# Nanobody designs against a Pantoea cupin domain-containing protein

The target is a cupin domain-containing protein from an unclassified Pantoea, possibly a single domain of it: MANAELIPNKGSDKIEHKLVLQSGAAWNKQSYEAYLQGKPLISVMRMSLPPVTELPWHTHAIPNTAYVLSGQLTIENKNTGVTYRAKAGEAINETVNSAHRGYTSELGAELVFFTQELKVRSFQNLCLERNLNIRP

The starting nanobody, numbered sequentially like the target, is: EVQLVESGGGLVQAGGSLRLSCVASGIILSNQMMAWYRQPPGNERDWVATIWFRSSSYADSVKGRFTVSRDNAKNTLYLQMNSLEPEDTATYYCWDLNKGIWGQGTLVTVSS

Predicted complex (target, then binder):
Amino acid sequence: MANAELIPNKGSDKIEHKLVLQSGAAWNKQSYEAYLQGKPLISVMRMSLPPVTELPWHTHAIPNTAYVLSGQLTIENKNTGVTYRAKAGEAINETVNSAHRGYTSELGAELVFFTQELKVRSFQNLCLERNLNIRP
Amino acid sequence: EVQLVESGGGLVQAGGSLRLSCVASGIILSNQMMAWYRQPPGNERDWVATIWFRSSSYADSVKGRFTVSRDNAKNTLYLQMNSLEPEDTATYYCWDLNKGIWGQGTLVTVSS
Repeated sequence: MANAELIPNKGSDKIEHKLVLQSGAAWNKQSYEAYLQGKPLISVMRMSLPPVTELPWHTHAIPNTAYVLSGQLTIENKNTGVTYRAKAGEAINETVNSAHRGYTSELGAELVFFTQELKVRSFQNLCLERNLNIRP
Repeated sequence: EVQLVESGGGLVQAGGSLRLSCVASGIILSNQMMAWYRQPPGNERDWVATIWFRSSSYADSVKGRFTVSRDNAKNTLYLQMNSLEPEDTATYYCWDLNKGIWGQGTLVTVSS
């Protein structure tokens, strides 16, 4: 297993910080519409992707953010074919409601996914997910 | 150890329906990514559908006709296939992210 998780932080003798990602848009610059309404269910998932691995296409209504711990992750939009590559120390906001997939080079990737799912979705969230024009 | 076993394939007339099952042995996380692929005779394996968290997505060729779902209590992934066409003839495979594994496949033959 990755020994970095067991190593104490031997870093700086000062408090350091770096803004890695701050955005209201996905990696392809398309804006997210609004925060989803409902009772939250926050998930943090650690993923270890082998070298030369291609994940299935997928879509989701809730924004996911990935942080790359090591290696490289490439995200590809199915409809446009446009790609974005994130390397160690970078974060990426995934698109919503459009098909995409991740894949890795010979380096593989170790990542953390963050998502704010909802236990119970409000009526407004269901309408946005279905792309319906309904007023509360 | 996790194994995936597909079933539910068979011969069906065009316009008909089938439901495929993929039963997982071992532990499957309820929000893990799972997918269906298919391999038409003499061709490469094509993506069909993905389920991850509470979202489902589909290849254009099957949208509106196929539905992916899962029953976490039974560790089972389903693919409901309606309005089947001869072009849907293929061996169907399920795929699981946590192990990166495939089942042995189940053959679907759609006759005209």

All structures and outcomes here are computed predictions, untested by experiment.

## The binder's CDR1 and CDR2 loops

Design 1. With Asn31→Gln/Thr50→Ser/Tyr58→Asn, the binder's hold on the target is predicted to loosen. In the starting design, Thr50 hydrogen-bonds to the backbone of target Trp57 and rests against target His58. Binder Asn31 only grazes target Met45, and binder Tyr58 has no lasting contact. The variant cannot be placed reliably, so the cause is unclear. The start remains the running best.

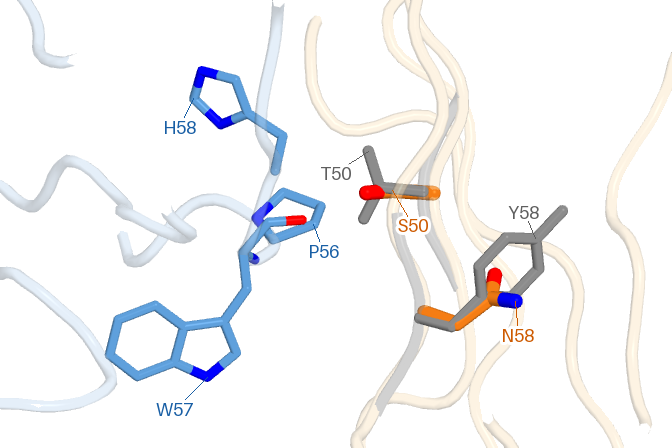
Thr50→Ser/Tyr58→Asn overlaid on the earlier pose near target Pro56, Trp57 and His58, with old side chains gray, new ones orange and target residues blue. Only one of the repeated predictions is pictured each time, with dashes for its possible hydrogen bonds; the text follows the consensus of the predictions, so the two can differ.

Design 2. Against the running best, Asn31→His/Ser56→Tyr likely loses on binding by a wide margin. The original side chains merely brush the target, at Met45 and Thr59 respectively. Rings may be too bulky at these edges, though the model offers no dependable pose to confirm it.

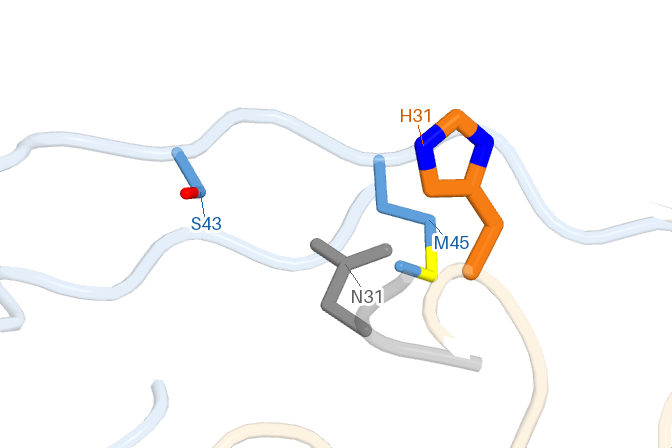
Asn31→His overlaid on the earlier pose, beside target Ser43 and Met45.

Design 3. For Trp52→Phe/Ser55→Gly/Ser57→Gly, the outcome is a binder likely far looser than the running best. Binder Trp52 lies against target His58 and Phe113, and binder Ser55 against target His60. Binder Ser57 meets target His58 and Thr59, hydrogen-bonding to the latter's backbone. No clear pose emerges, perhaps because a smaller ring and two glycines remove surface and make CDR2 floppier.

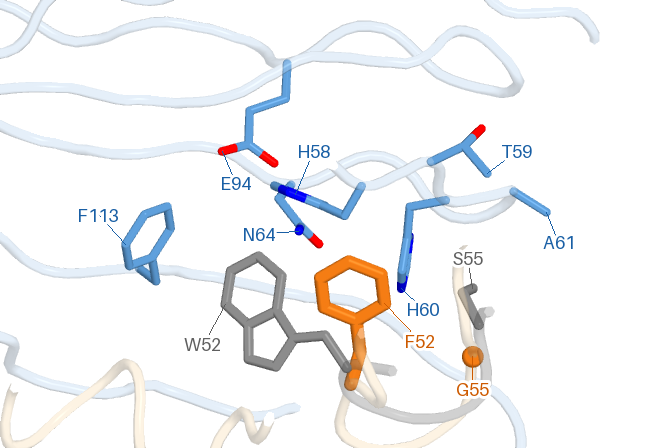
Trp52→Phe/Ser55→Gly near target His58, Thr59, His60 and Phe113.

Design 4. Modified by Thr50→Ala/Arg54→Tyr/Ser57→Ala, the binder falls sharply in predicted affinity. The alanines remove the hydroxyls from positions that hydrogen-bond to the backbone of target Trp57 and Thr59. Tyrosine removes a positive charge near target Arg121, but any relief from repulsion fails to rescue the design, whose placement is uncertain.

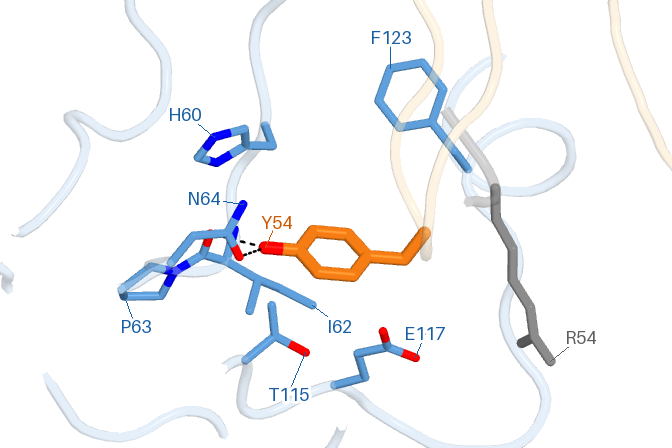
Arg54→Tyr among target His60, Asn64, Thr115 and Glu117.

Design 5. The Ile28→Thr/Gln32→Leu/Thr50→Ser mutant should bind the target more avidly than the running best. Binder Leu32 settles against target Met45, a hydrophobic pairing that Gln32 did not make. Ser50 keeps threonine's contacts with target Trp57 and His58, while position 28 stays out of contact.

Elsewhere, binder Ser55 gains a hydrogen bond to the backbone of target Ala61, and binder Ser57 adds one to target Thr59, although binder Trp52 leaves target His58. Leucine is a plausible contributor, but its effect is not isolated. All three swaps carry forward.

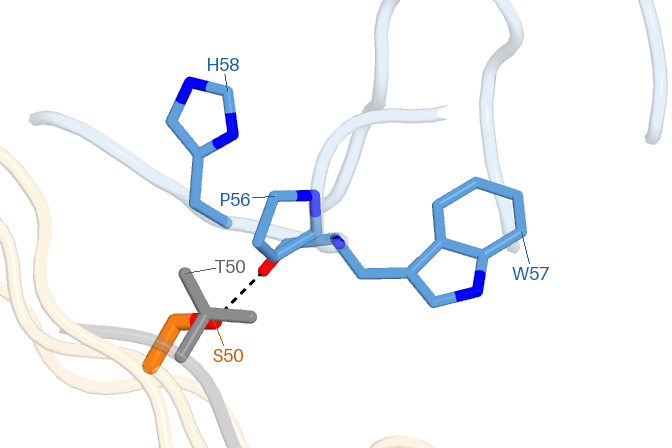
Thr50→Ser beside target Pro56, Trp57 and His58.

Design 6. Met33→Arg/Arg54→Lys in the binding region is predicted to strongly disfavor binding. Binder Met33 nestles against target Pro56 and His58, whereas Arg54 now only skims target Leu118. Putting a charge into methionine's packed site seems the likelier problem, but there is no reliable pose to check.

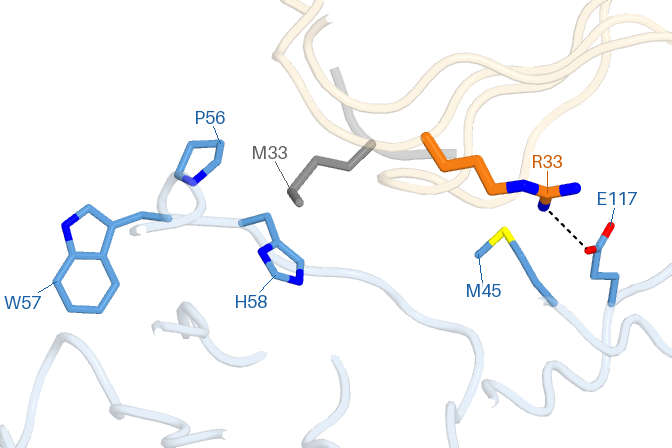
Met33→Arg near target Met45, Pro56 and His58.

## CDR2 and the target loop around His58

Design 7. With Arg54→Gly/Ser57→Asn/Tyr58→Glu, the binder's hold is expected to loosen. The pose shifts, and binder Asn57 still touches target Thr59 but lacks serine's hydrogen bonds and its contact with target His58. Binder Gly54 grazes target Val120, and Glu58 finds no partner. Binder Trp47 and Ser55 also lose their hydrogen bonds to the backbone of target Trp57 and Ala61, suggesting a poorer fit along this loop. Design 5 remains the running best.

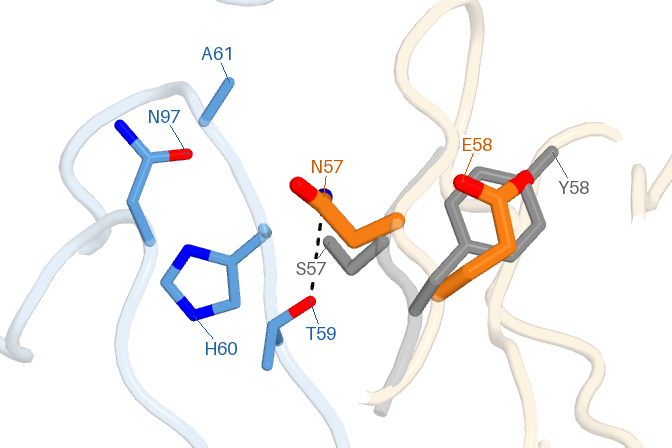
Ser57→Asn/Tyr58→Glu near target Thr59, His60 and Ala61, with the old binder overlaid on the new pose.

Design 8. Asn31→Phe/Trp52→Leu/Ser57→Pro likely loses heavily on binding against the running best. Leucine replaces the broad ring resting on target His60 and Phe113, while proline removes serine's hydroxyl and constrains the backbone beside target Thr59. Binder Asn31 has only a glancing contact with target Leu41. The variant's position is unresolved, and any of the swaps could be responsible.

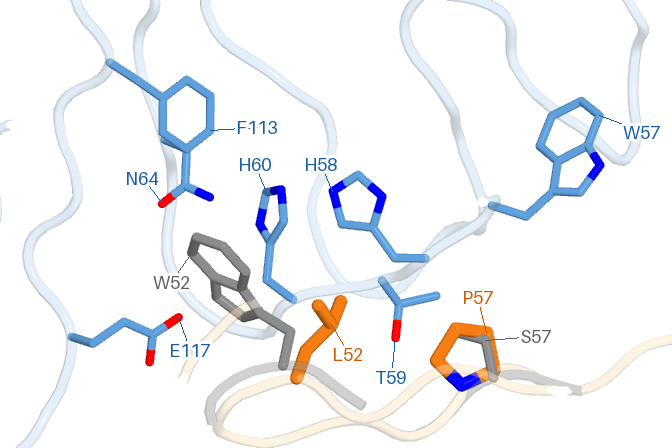
Trp52→Leu/Ser57→Pro overlaid on the earlier pose, near target His58, Thr59, His60 and Phe113.

Design 9. Leu32→Arg/Ser50→Tyr/Ser57→Gly gives a binder likely much looser than the running best. Arginine puts a charge where leucine meets target Met45, tyrosine adds a large ring where serine fits against target Trp57 and His58, and glycine removes the side chain beside target Thr59. Each could plausibly harm the fit, and no trustworthy pose results.

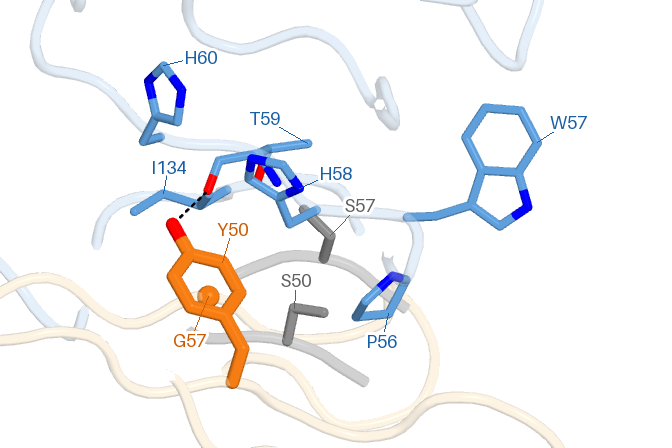
Ser50→Tyr/Ser57→Gly along target Pro56 through His60.

Design 10. With Trp52→Tyr/Phe53→Tyr/Ser57→Lys, predicted affinity drops steeply. Binder Trp52 contacts target His60 and Phe113, and binder Phe53 leans on target Glu117. The tyrosines keep these positions aromatic but add hydroxyls that need partners, while lysine may be too long beside target His58 and Thr59. Without a settled pose, these remain guesses.

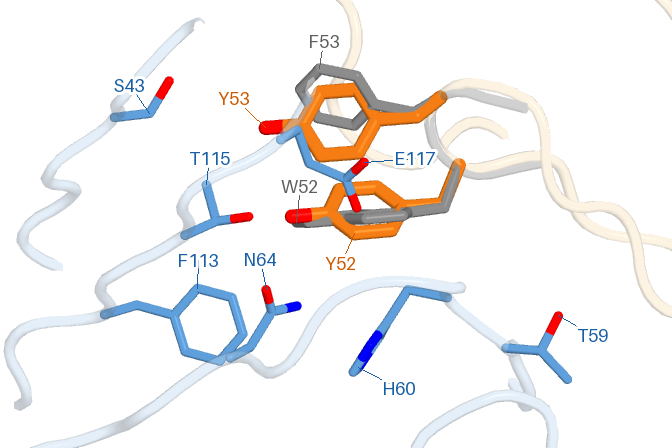
Trp52→Tyr/Phe53→Tyr overlaid on the earlier pose, near target His60, Phe113 and Glu117.

Design 11. The Asn31→Gln/Ser50→Asn/Phe53→Tyr mutant should bind far less avidly than the running best. The swaps look mild, yet the model cannot dock the binder with confidence. Asparagine may not reproduce serine's short hydrogen bond to the backbone of target Trp57. Gln31 and Tyr53 have each appeared in a weaker design already, so they are also suspect.

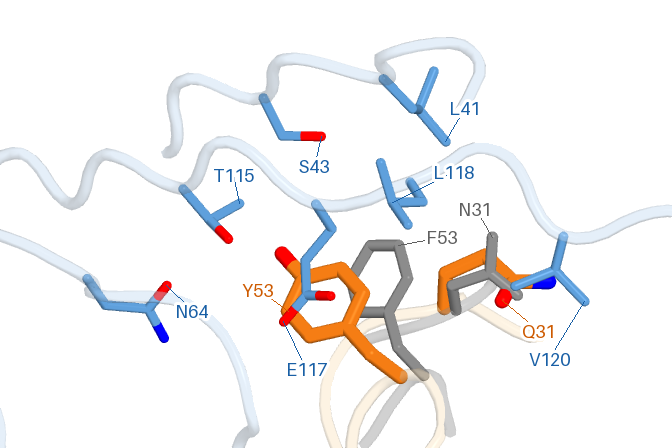
Phe53→Tyr/Asn31→Gln overlaid on the earlier pose, near target Leu41, Ser43 and Glu117.

## The rim of the interface and neighboring positions

Design 12. Leu29→Ile/Ser56→Thr is predicted to favor binding. Binder position 29 has no persistent contact before or after, and Thr56 brushes target Thr59 just as serine did. Binder Ser55 even loses its hydrogen bond to the backbone of target Ala61. The contacts do not explain the gain, though β-branched side chains might steady the loops. This design becomes the running best.

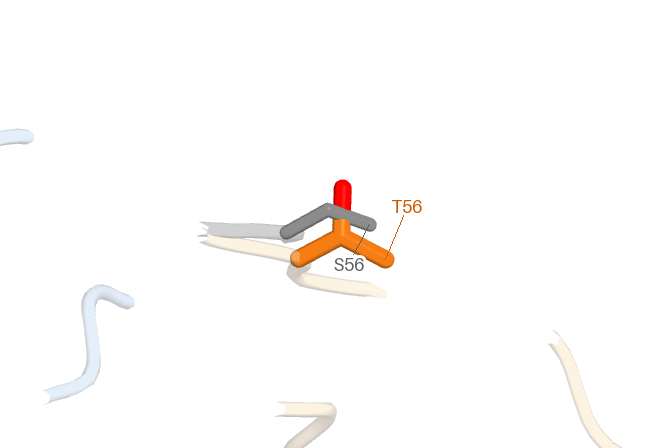
Ser56→Thr, with no target residue near enough to be drawn.

Design 13. Provided Ser57→Val/Tyr58→Asn/Lys99→Gly is present, the binder's hold is expected to tighten. Binder Val57 sits against target His58 and Thr59 as serine did, suggesting that a compact nonpolar side chain can serve here. Neither binder position 58 nor 99 contacts the target steadily, before or after.

Binder Trp52 regains target His58 and binder Ser55 meets target Thr59, while binder Trp47 loses its hydrogen bond to the backbone of target Trp57. Better packing may outweigh that loss. All three swaps join the running best, which now includes Ser50 and Asn58 from design 1. That casts suspicion on Gln31 in design 1, although the backgrounds differ.

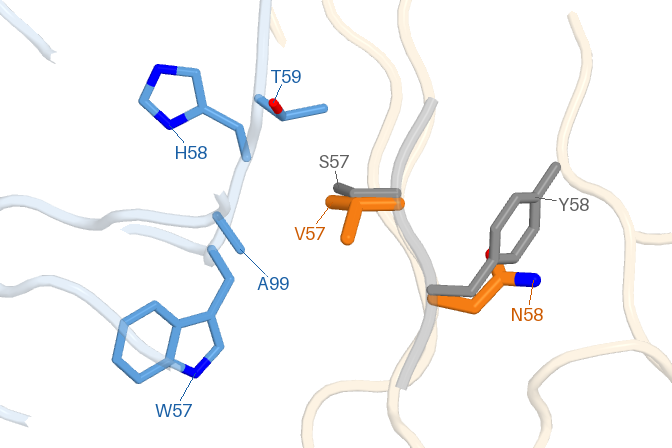
Ser57→Val/Tyr58→Asn near target Trp57, His58, Thr59 and Ala99.

## CDR2, its neighbors and the target strand around Glu117

Design 14. Against the running best, Ser50→Thr/Arg54→Gly/Val57→Ser likely loses a great deal of binding. In the running best, binder Arg54 hydrogen-bonds to the backbone of target Leu118 and Lys119, despite the like charge of target Arg121 nearby. Glycine gives up these bonds and only grazes target Glu117. Binder Thr50 keeps serine's contacts, and Ser57 restores a hydrogen bond to the backbone of target Thr59.

Binder Trp47 recovers its hydrogen bond too, and Phe53 reaches target Ser43 and Met45. However, binder Leu32, Trp52 and Ser55 part from target Met45, His60 and Thr59, respectively. Losing arginine is a plausible cause, though two earlier swaps are undone alongside it.

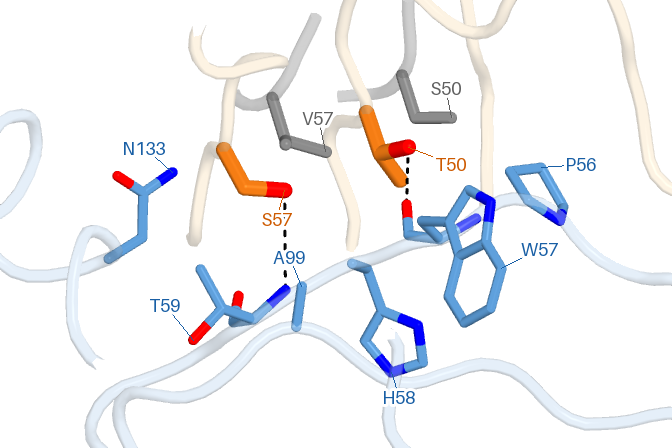
Val57→Ser/Ser50→Thr beside target Pro56, Trp57, His58 and Thr59.

Design 15. For Ser50→Tyr/Ser55→Tyr, the result is a binder likely far looser than the running best. Both serines lie close against the target loop, Ser50 at Trp57 and His58, and Ser55 at Thr59. No convincing pose is found, which is consistent with too little room for a ring at one or both sites.

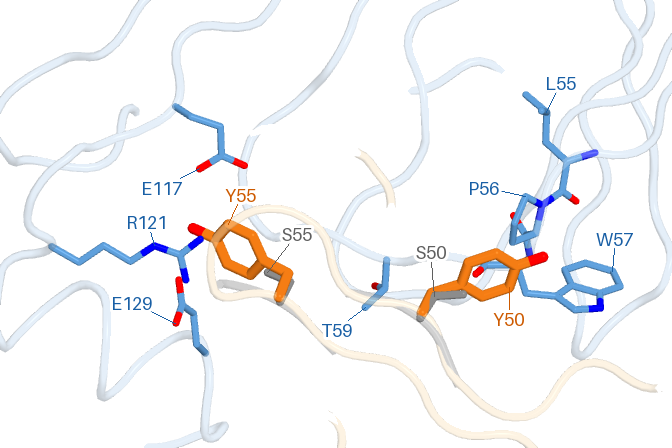
Ser55→Tyr/Ser50→Tyr overlaid on the earlier pose, near target Pro56, Trp57 and Thr59.

Design 16. Through Leu32→Phe/Val57→Ala/Leu97→Arg, the binder's computed affinity falls markedly. Binder Leu32 and CDR3's Leu97 cover target Met45 and Met47, respectively. Phenylalanine may crowd this nonpolar patch and arginine brings a charge to it, while alanine offers less surface to target His58 and Thr59. The pose is too uncertain to separate these effects.

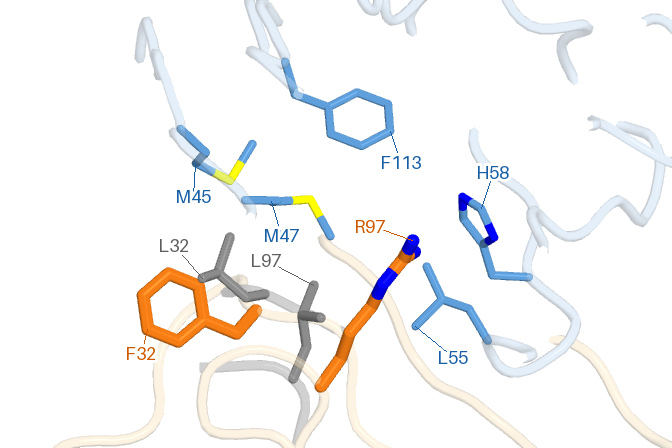
Leu97→Arg/Leu32→Phe overlaid on the earlier pose, near target Met45, Met47 and Leu55.

Design 17. The Phe53→Arg/Arg54→Glu mutant should bind much less avidly than the running best. Binder Arg53 stays against target Glu117, adding a salt bridge to it and a hydrogen bond to the backbone of target Leu118. Binder Asp60 also pairs with target Lys78. Binder Glu54, however, loses arginine's backbone bonds to target Leu118 and Lys119 and merely skims target Val120. The new charge pairs apparently cannot repay the loss of the ring and the original arginine, perhaps because salt bridges must compete with water.

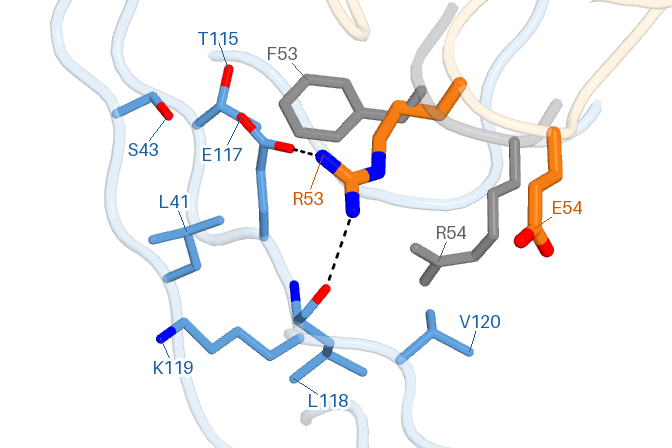
Phe53→Arg/Arg54→Glu beside target Glu117, Leu118, Lys119 and Val120.

Design 18. Ser50→Tyr/Phe53→Met/Ser55→Lys is predicted to weigh heavily against binding. Methionine replaces the ring on target Glu117, and larger side chains replace the serines beside target Trp57 and Thr59. Like the other Tyr50 designs, this one has no dependable pose. Crowding at position 50 would fit them all, although that swap is never tested alone.

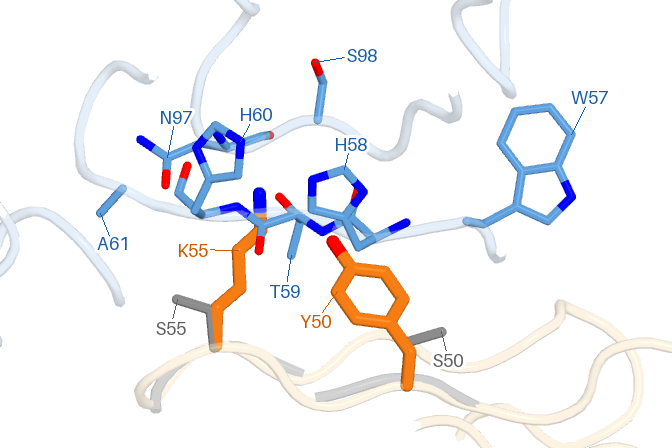
Ser50→Tyr/Ser55→Lys overlaid on the earlier pose, along target Trp57 through Ala61.

## The whole interface

Design 13 is the overall best, with a confidently modelled interface and far better predicted binding than the start. It carries Ile28→Thr/Leu29→Ile/Gln32→Leu/Thr50→Ser/Ser56→Thr/Ser57→Val/Tyr58→Asn/Lys99→Gly.

Its sequence is: EVQLVESGGGLVQAGGSLRLSCVASGITISNLMMAWYRQPPGNERDWVASIWFRSTVNADSVKGRFTVSRDNAKNTLYLQMNSLEPEDTATYYCWDLNGGIWGQGTLVTVSS

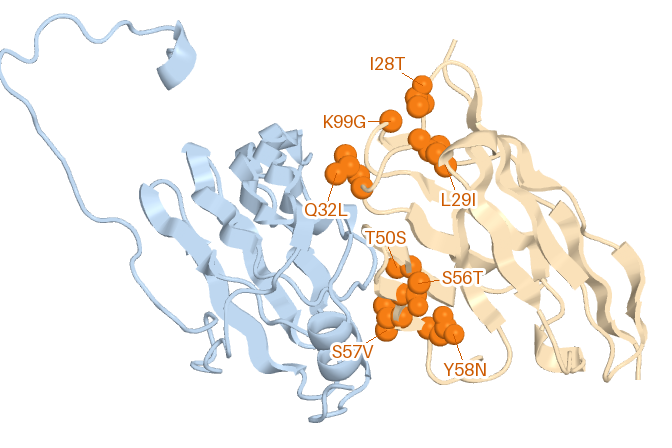
The final complex, with the target pale blue, the binder pale orange and side chains that differ from the start as orange spheres.

The predictions favor nonpolar and aromatic side chains around the target loop from Leu55 to His60. Binder Met33, Ala35, Tyr37, Trp47 and Trp95 surround target Pro56, and binder Trp52 lies against target His58 and His60. Binder Leu32 and Leu97 cover target Met45 and Met47.

Close to the loop, the predictions favor compact residues in the binder: serine or threonine at 50 to hydrogen-bond to the backbone of target Trp57, serine at 55, and valine or serine at 57. Along the target strand, they favor binder Phe53 against Glu117 and binder Arg54 reaching the backbone of Leu118 and Lys119, even with target Arg121 nearby.

Because every design combines swaps, the cautions apply to combinations. The predictions disfavor designs that put bulk at binder positions 31, 50 or 55, bring charge to 32, 33 or 97, or replace Trp52, Phe53 or Arg54, even when the replacement adds a salt bridge.